# A Minibinder for a Plasmid pRiA4b Orf3-like Domain-Containing Protein

Target, from Bacteroidota (possibly one domain of the protein): MPLWTLKGHTPKALGIKVFKKNDGAPYATPDHSSKKTRKNKQPSSDKASIYQLRIQLQDVEPPIWRCILVPSDIELEDLNKVIQTSMGWTNSHLHEFSNGKNAYVPSWELEDDLCDPGNSIAYEGLCLHQFLKRKNDLLRYEYDYGDSWEHLVVLEDIQPHRDGVILPVCIDGARHCPPEDCGGAFAYMNMLNVLKKPKHPEYKHIKSWLGGPFDAEAFDLYEVNDLLQQPNFGLLEWED

Starting binder, 71 residues: MKRILEMDIDNEKRTITFIVEDEEGIEEIVLERVNPNQLVMHVGLKTDFVDKVNIYQNEDGEPVVEVFLLD

Folding the sequences together gives this model.
């Protein structure tokens, strides 16, 4: 059946069956769980696994979040761009990843003294699977050191490599990211509160600053995925 | 086979949501077109890629939905 909508009618169906393609190969043996630990080996495949990531902006209620699928060997440089596009940010400010011990930043942030030198490491060539290995592992992501947009990047699930899949892909999400340069999470929450009150003294200023309608609940998954398939994940290059 | 209790089509989100029942209980299955070339199936937090979906009639002429996942 085509997946297009049936105009004016919902198809009636008695039941649903779910099949794995080529499931004629049994899971011949479950992953060998004999506990004769053999973790002294390289990755068992030369093809990347698929990581399911939940990216959640902190300190904003209700939550602003995205769920994306990426190759496990995505480099942190590319992961930054995927997060930017998925959230709706413009990649116009500094960023860092953190494992709680060290910050991982682009080398040019170190070279130009734009980050805390004590615990910062250049991330060129580092891949996501070096940081996230098991379900529920997390990595912190900060965008814009002035507004301090903190995110958690959580590994929700791991799937084996699959041919014919296009990655990265956003599979779920909620709410619009805050506007660039609005002053951080506290300022944003205040902005939303003021926008509910047309007679508030700051209402006209905030409306003017926004420059047009702003819908805090807007999220268009299809548009995000169109951008993710563009060169540079749909982002403009930073000029400086 | 899971029995379909409810089915909802949301053309704006490009989803079909099934509320289904089997011997283990009730659960929600969501089919979602995430871009022109890719369809996924969500069950809870688990997401699978979908190859195709078929609808056919069983011996009693009643429609059945078949979802084929990518291997």
């Amino acid at each position: 059946m085509p997946l297009w909508t049936l105009k004016g009618h919902t198809p009636k169906a008695l039941g649903i069956k779910v099949f794995k393609k080529n499931d004629g190969a049994p899971y011949a043996t479950p992953d060998h769980s004999s506990k004769k630990t053999r973790k002294n080996k390289q990755p068992s495949s030369d093809k990347a696994s698929i990581y399911q990531l939940r990216i959640q902006l902190q300190d904003v209620e209700p939550p602003i979040w995205r769920c994306i699928l990426v190759p496990s060997d995505i480099e942190l440089e590319d992961l930054n761009k995927v997060i930017q596009t998925s959230m709706g940010w413009t990649n116009s400010h500094l960023h860092e990843f953190s494992n709680g011990k060290n910050a991982y930043v682009p080398s040019w942030e170190l070279e130009d003294d734009l980050c805390d030198p004590g615990n910062s490491i250049a991330y060129e060539g580092l891949c996501l699977h070096q940081f996230l290995k098991r379900k529920n592992d997390l990595l912190r992501y900060e965008y814009d050191y002035g507004d301090s947009w903190e995110h958690l990047v959580v590994l929700e699930d791991i799937q084996p490599h699959r041919d014919g899949v296009i990655l990265p892909v956003c599979i779920d999400g909620a709410r619009h990211c805050p506007p660039e340069d609005c002053g951080g999470a506290f300022a944003y929450m205040n902005m939303l509160n003021v926008l509910k009150k047309p007679k508030h003294p700051e209402y006209k200023h905030i409306k003017s600053w926004l420059g047009g309608p702003f819908d805090a609940e807007a999220f268009d998954l299809y548009e995000v995925n169109d951008l993710l398939q563009q060169p540079n994940f749909g982002l403009l290059e930073w000029e400086d | 086979m899971k029995r379909i209790l409810e089915m909802d089509i949301d053309n704006e989100k490009r989803t079909i949501t099934f509320i289904v029942e089997d011997e283990e209980g009730i659960e929600e299955i969501v089919l979602e077109r995430v871009n022109p070339n890719q369809l996924v199936m969500h069950v809870g937090l688990k997401t699978d890629f979908v190859d195709k979906v078929n609808i056919y009639q069983n011996e009693d002429g009643e429609p059945v939905v078949e979802v084929f996942l990518l291997d």

The site had two main parts. Target residues L14 to K21 offered an extended stretch of backbone, which paired with the binder's first and last strands. The binder's middle strands and loops met a surface that included target L69, V165, I166, V169, I171 and L221. All structures and binding outcomes described here were computed rather than measured.

Each mutant was compared with the parent sequence, meaning the best design up to that point.

## The last strand and the surface around target I171

Taken on its own, E62N appeared to disfavor binding in the prediction. Binder E62, in the last strand, had rested against target L14. The mutant could not be placed on the target with confidence, so its contacts offered no explanation, and E62 was kept.

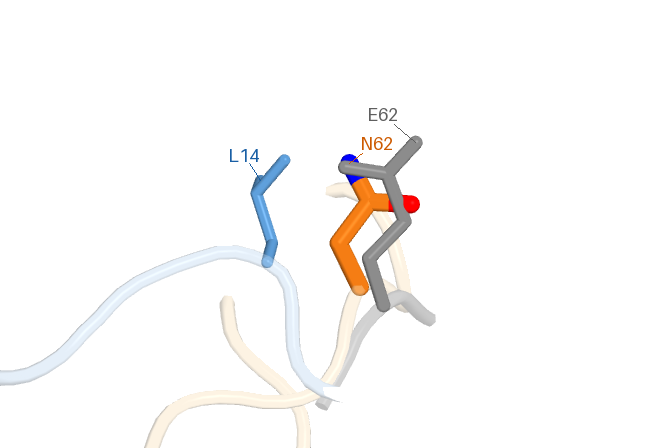
E62N near target L14, with the mutant laid onto the earlier pose, the old side chain in gray, the new one in orange and target residues in blue. Only one of the repeated predictions is pictured each time, with dashes for its possible hydrogen bonds; the description keeps to bonds found in a majority of the models.

With E32R, in the third strand, predicted affinity rose. The glutamate had only leaned against target L221. Arginine kept that contact, hydrogen-bonded to the backbone of target I171 and formed a salt bridge with target D172, while binder T47 gained a hydrogen bond to target Q52. A long, positive side chain probably suited a spot with both a hydrophobic surface and a carboxylate in reach. This mutant became the parent sequence.

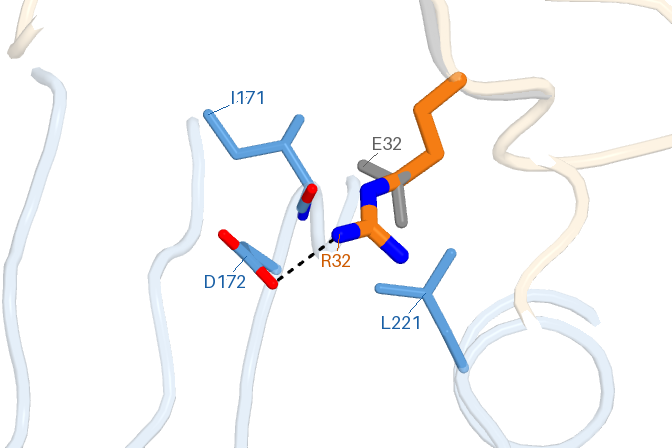
E32R with target I171, D172 and L221, the old binder laid onto the new pose.

A binder carrying V67I was expected to track the parent sequence closely. Both residues lay against target I16 and V18 and paired through the backbone with target K17 and F19. Isoleucine, also β-branched, apparently did the same job, and V67 stayed.

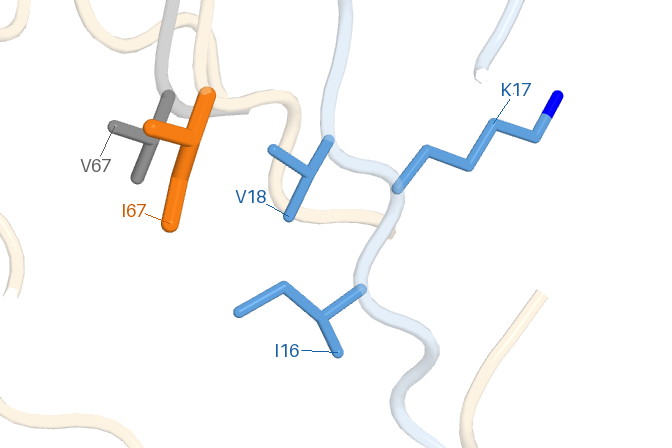
V67I beside target I16, K17 and V18.

By itself, L70K appeared strongly to disfavor modelled binding. Binder L70, in the C-terminal tail, had only grazed target R162 and V165, and the mutant had no reliable placement. A positive charge may have been unwelcome near target R162, K20 and K21, though no contacts could confirm this. The leucine was retained.

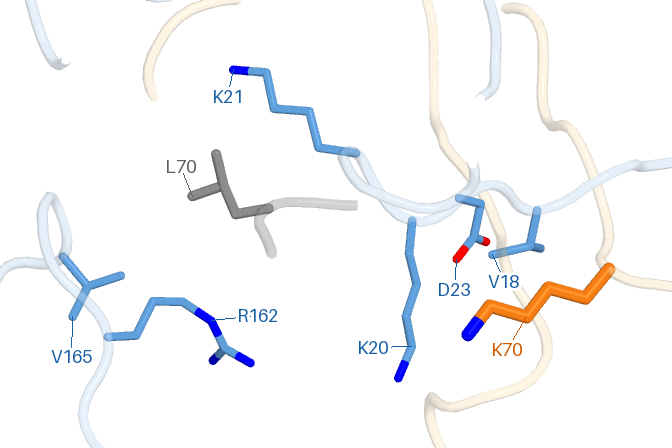
L70K, laid onto the earlier pose, among target V18, K20, K21, D23, R162 and V165.

## The first strand and the central strands

E6K neither raised nor lowered predicted affinity. Neither side chain made lasting contact with the target, which probably explained why a charge reversal was tolerated. The binder settled differently, with M7 reaching target T10 and P63 leaving target L14, but the mutation was not adopted.

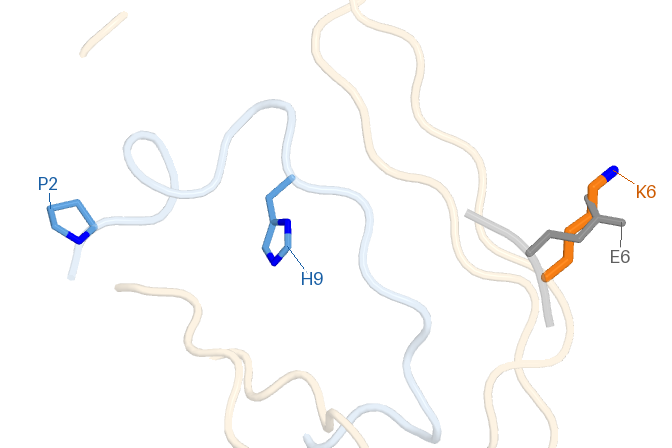
E6K with target P2 and H9.

With V34A included, the binder was predicted to underperform the parent sequence. Binder V34, in the third strand, had nestled among target V169, I171 and L221. Alanine preserved the backbone hydrogen bond to target N225 but lost these hydrophobic contacts, suggesting that the side chain had to be large enough to fill the space. Valine remained.

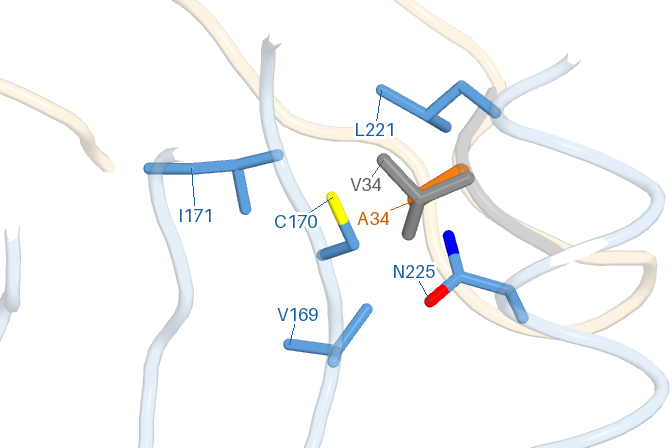
V34A among target V169, C170, I171, L221 and N225.

Taken together, H42R/L45K appeared to favor binding in the model. In the fourth strand, R42 kept the histidine's contact with target I171 and traded a hydrogen bond to that residue's backbone for a salt bridge with target D172. In the following loop, K45 made the same backbone hydrogen bond to target Q52 as leucine had. Binder K46 gained a salt bridge with target D157, although it also came close to the like charge of target K135. Better charge pairing was a plausible cause, but neither mutation was tested alone. Both entered the parent sequence.

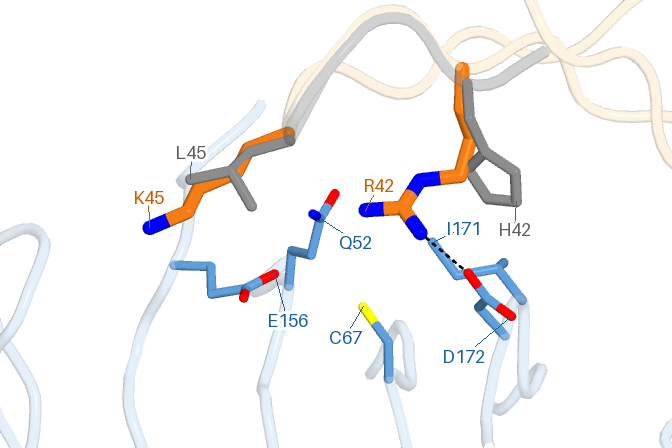
H42R/L45K with target Q52, C67, E156, I171 and D172.

P63T, in the last strand, left computed affinity about where it was. Proline had touched target L14 and paired with the backbone of target G15. Threonine instead touched target A13 and paired with target K12 and L14. One arrangement seemed as good as the other, and proline was kept.

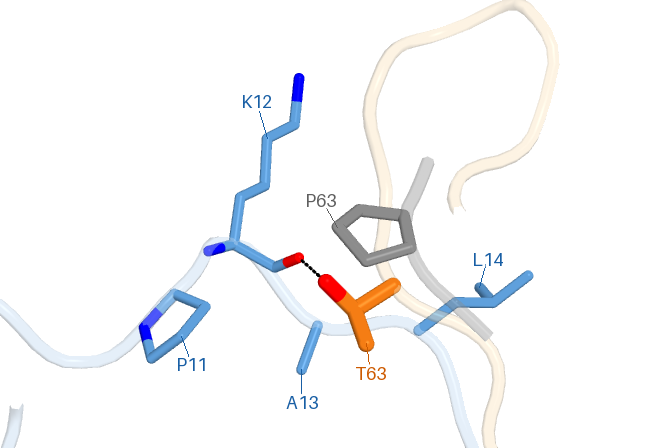
P63T beside target P11, K12, A13 and L14.

Any benefit or cost of R32P was also computed against this parent sequence, and the mutant fell far short. The salt bridge to target D172 vanished, and proline only brushed target I171 and L221. Binder V34 also lost its contact with target L221. Proline has neither a charge nor a backbone NH, so it may have distorted the third strand as well as removing an ion pair. R32 stayed.

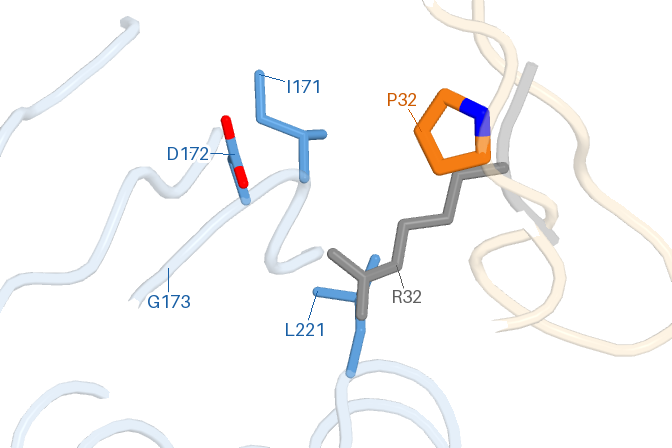
R32P with target I171, D172, G173 and L221.

## The paired strand edges and the fifth strand

On its own, K2Y appeared binding-neutral in the prediction. Binder K2 had paired with the backbone of target I16, whereas tyrosine lay against target S34 in a repositioned complex. Binder I4 lost its pairing with target L14, while binder I16 and R33 gained contacts with that leucine. The gains may have offset the losses, and the mutation was set aside.

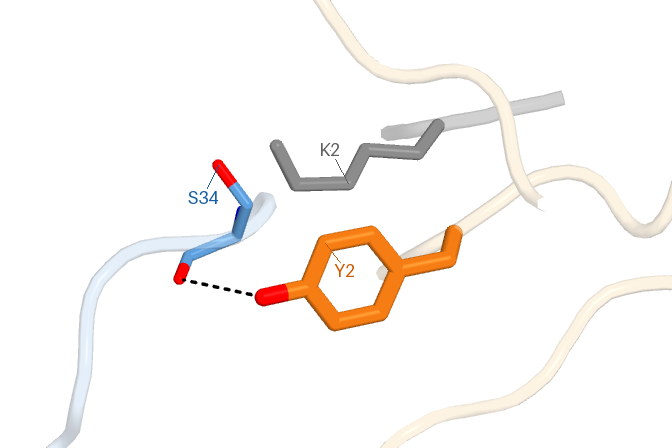
K2Y near target S34, the old binder laid onto the new pose.

For F68Q, predicted affinity was again essentially unchanged. The phenylalanine, in the last strand, had lain against target F19 and Y27, while glutamine found no persistent partner. The binder moved, losing contacts at M1 and K2 but gaining a salt bridge from R42 to target E156. The aromatic contact thus seemed dispensable, although F68 was retained.

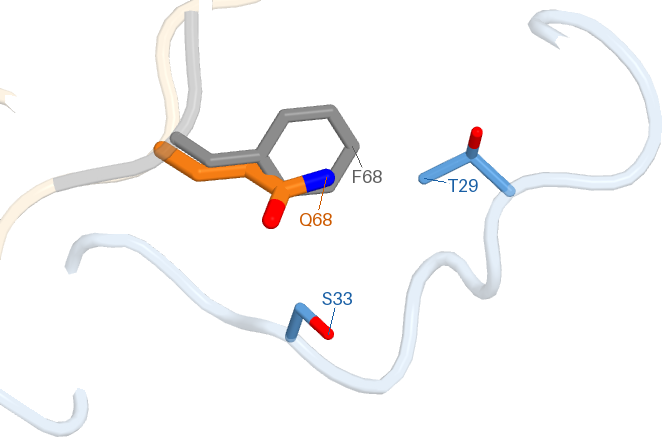
F68Q with target T29 and S33, the old binder laid onto the new pose.

As long as it carried T47L/L69T, the binder was expected to trail the parent sequence. In the fifth strand, L47 kept the contacts with target I171 and Q159 and reached target L69, but gave up threonine's hydrogen bond to target Q52. The binder's own L69 had lain against target V18, F19 and K20 and paired with the F19 backbone, and threonine maintained none of this. The binder also moved, loosening its N-terminus from the target. Either mutation could have been responsible, and neither was kept.

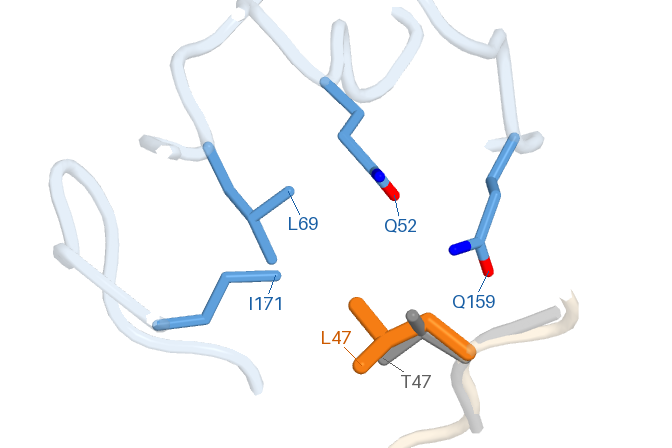
T47L with target Q52, L69, Q159 and I171, the old binder laid onto the new pose.

Taken alone, F49M appeared to weaken predicted binding. The fifth-strand phenylalanine had spanned target L69 and V165, but methionine reached only V165, and binder K46 lost its salt bridge to target D157. A broad, rigid ring probably covered this patch better than a flexible chain. F49 remained.

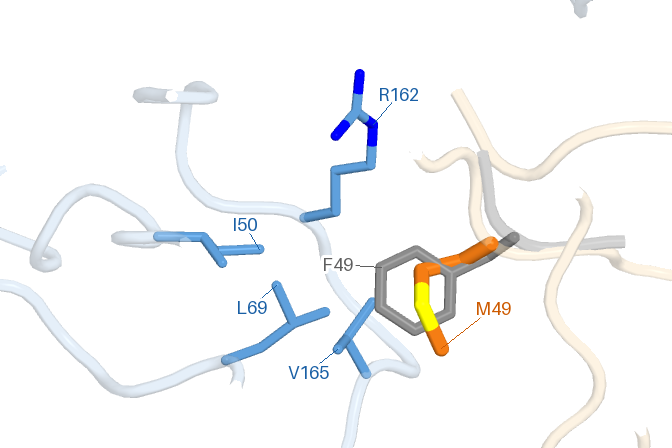
F49M among target I50, L69, R162 and V165.

F18I/P63Y moved computed affinity neither up nor down. In the second strand, isoleucine retained only a glancing contact with target I16, against which phenylalanine had rested. Y63 lay along target P11, K12 and A13, and its backbone pairing moved from target G15 to K12 and L14, as with threonine. The mutations may have offset each other or both mattered little. The parent sequence was unchanged.

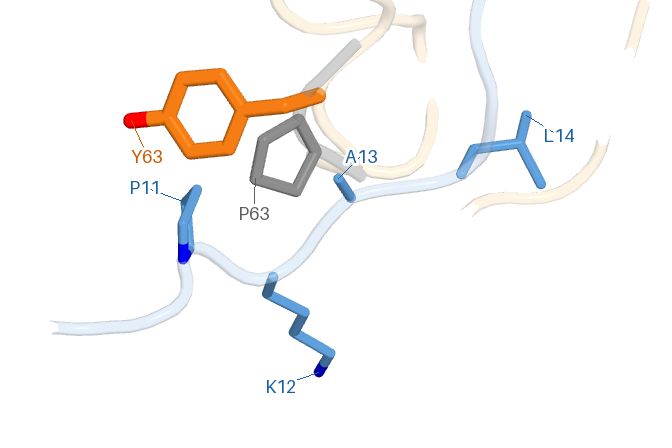
P63Y beside target P11, K12, A13 and L14.

## The loop near target I166 and the start of the last strand

With N37E, the binder was predicted to outbind the parent sequence. The asparagine, in the loop between the third and fourth strands, had made no consistent target contact. Glutamate lay against target I166, perhaps helped by its extra methylene. No salt bridge appeared, so the contacts explained the gain only in part. The mutation was carried forward.

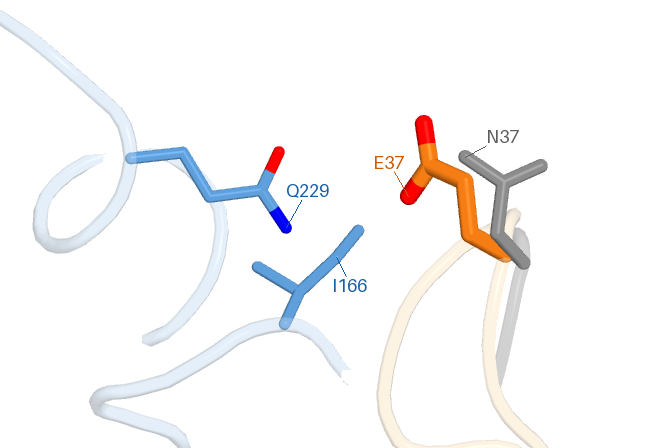
N37E with target I166 and Q229.

Retested alone in this new parent sequence, P63T appeared binding-neutral in the model. This time threonine reproduced proline's contact with target L14 and its backbone pairing with target G15. The position again seemed indifferent to its side chain, and P63 stayed.

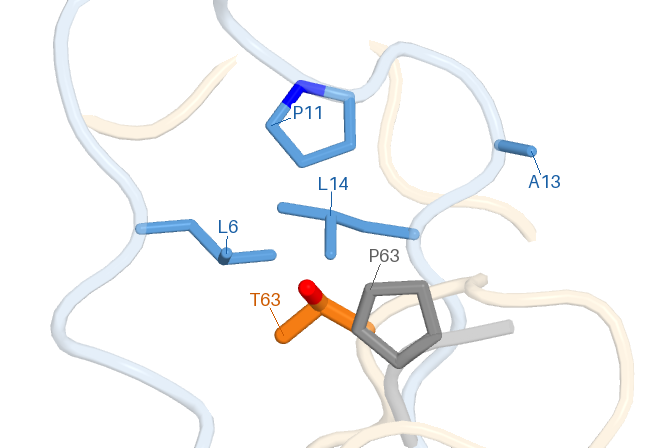
P63T with target L6, P11, A13 and L14.

E62N, also revisited, neither raised nor lowered predicted affinity. Binder E62 now had no regular partner, while asparagine touched target P11 and K12 and hydrogen-bonded to the K12 backbone. The earlier penalty therefore seemed to depend on the rest of the sequence, rather than on any intrinsic mismatch with asparagine. The mutation was not adopted.

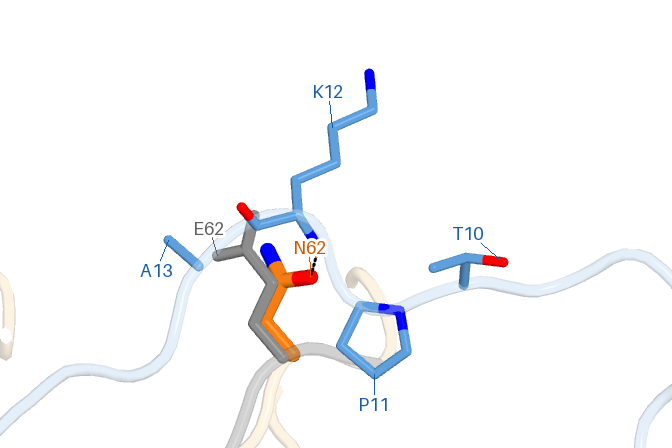
E62N beside target T10, P11, K12 and A13.

## The complex as a whole

The best design carried E32R/N37E/H42R/L45K. It was predicted to bind far better than the starting binder, and its interface was modelled with confidence.

Final binder: MKRILEMDIDNEKRTITFIVEDEEGIEEIVLRRVNPEQLVMRVGKKTDFVDKVNIYQNEDGEPVVEVFLLD

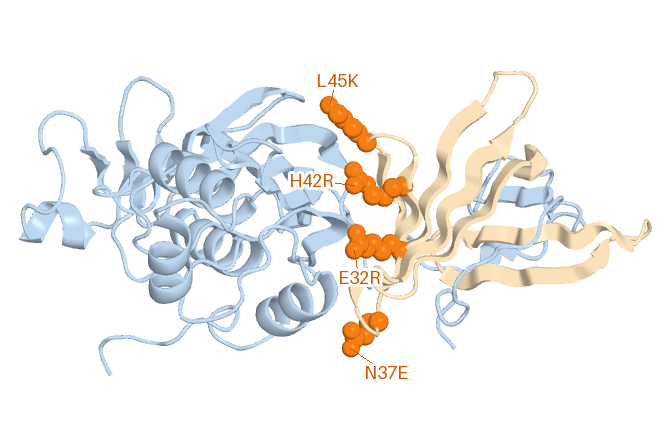
The final complex, with the target in pale blue, the binder in pale orange and the side chains that differ from the start as orange spheres.

The predictions favored a binder that paired its backbone with target L14 to F19, chiefly through positions 65, 67 and 69, and set hydrophobic side chains such as valine or isoleucine at 67 against target I16 and V18. On the neighboring surface, they favored valine over alanine at binder position 34, facing target V169, I171 and L221, and phenylalanine over methionine at 49, facing target L69 and V165. Around these contacts, they favored arginine at 32 for target D172, glutamate at 37 beside target I166, and R42 with K45 as a pair, with R42 also meeting D172.

Binder positions 2, 6, 63 and 68 tolerated the substitutions tried, while the effect at 62 depended on context. The changes to avoid, according to the predictions, were above all proline at 32 and lysine at 70, followed by reduced hydrophobic coverage at 34 or 49 and the combination T47L/L69T.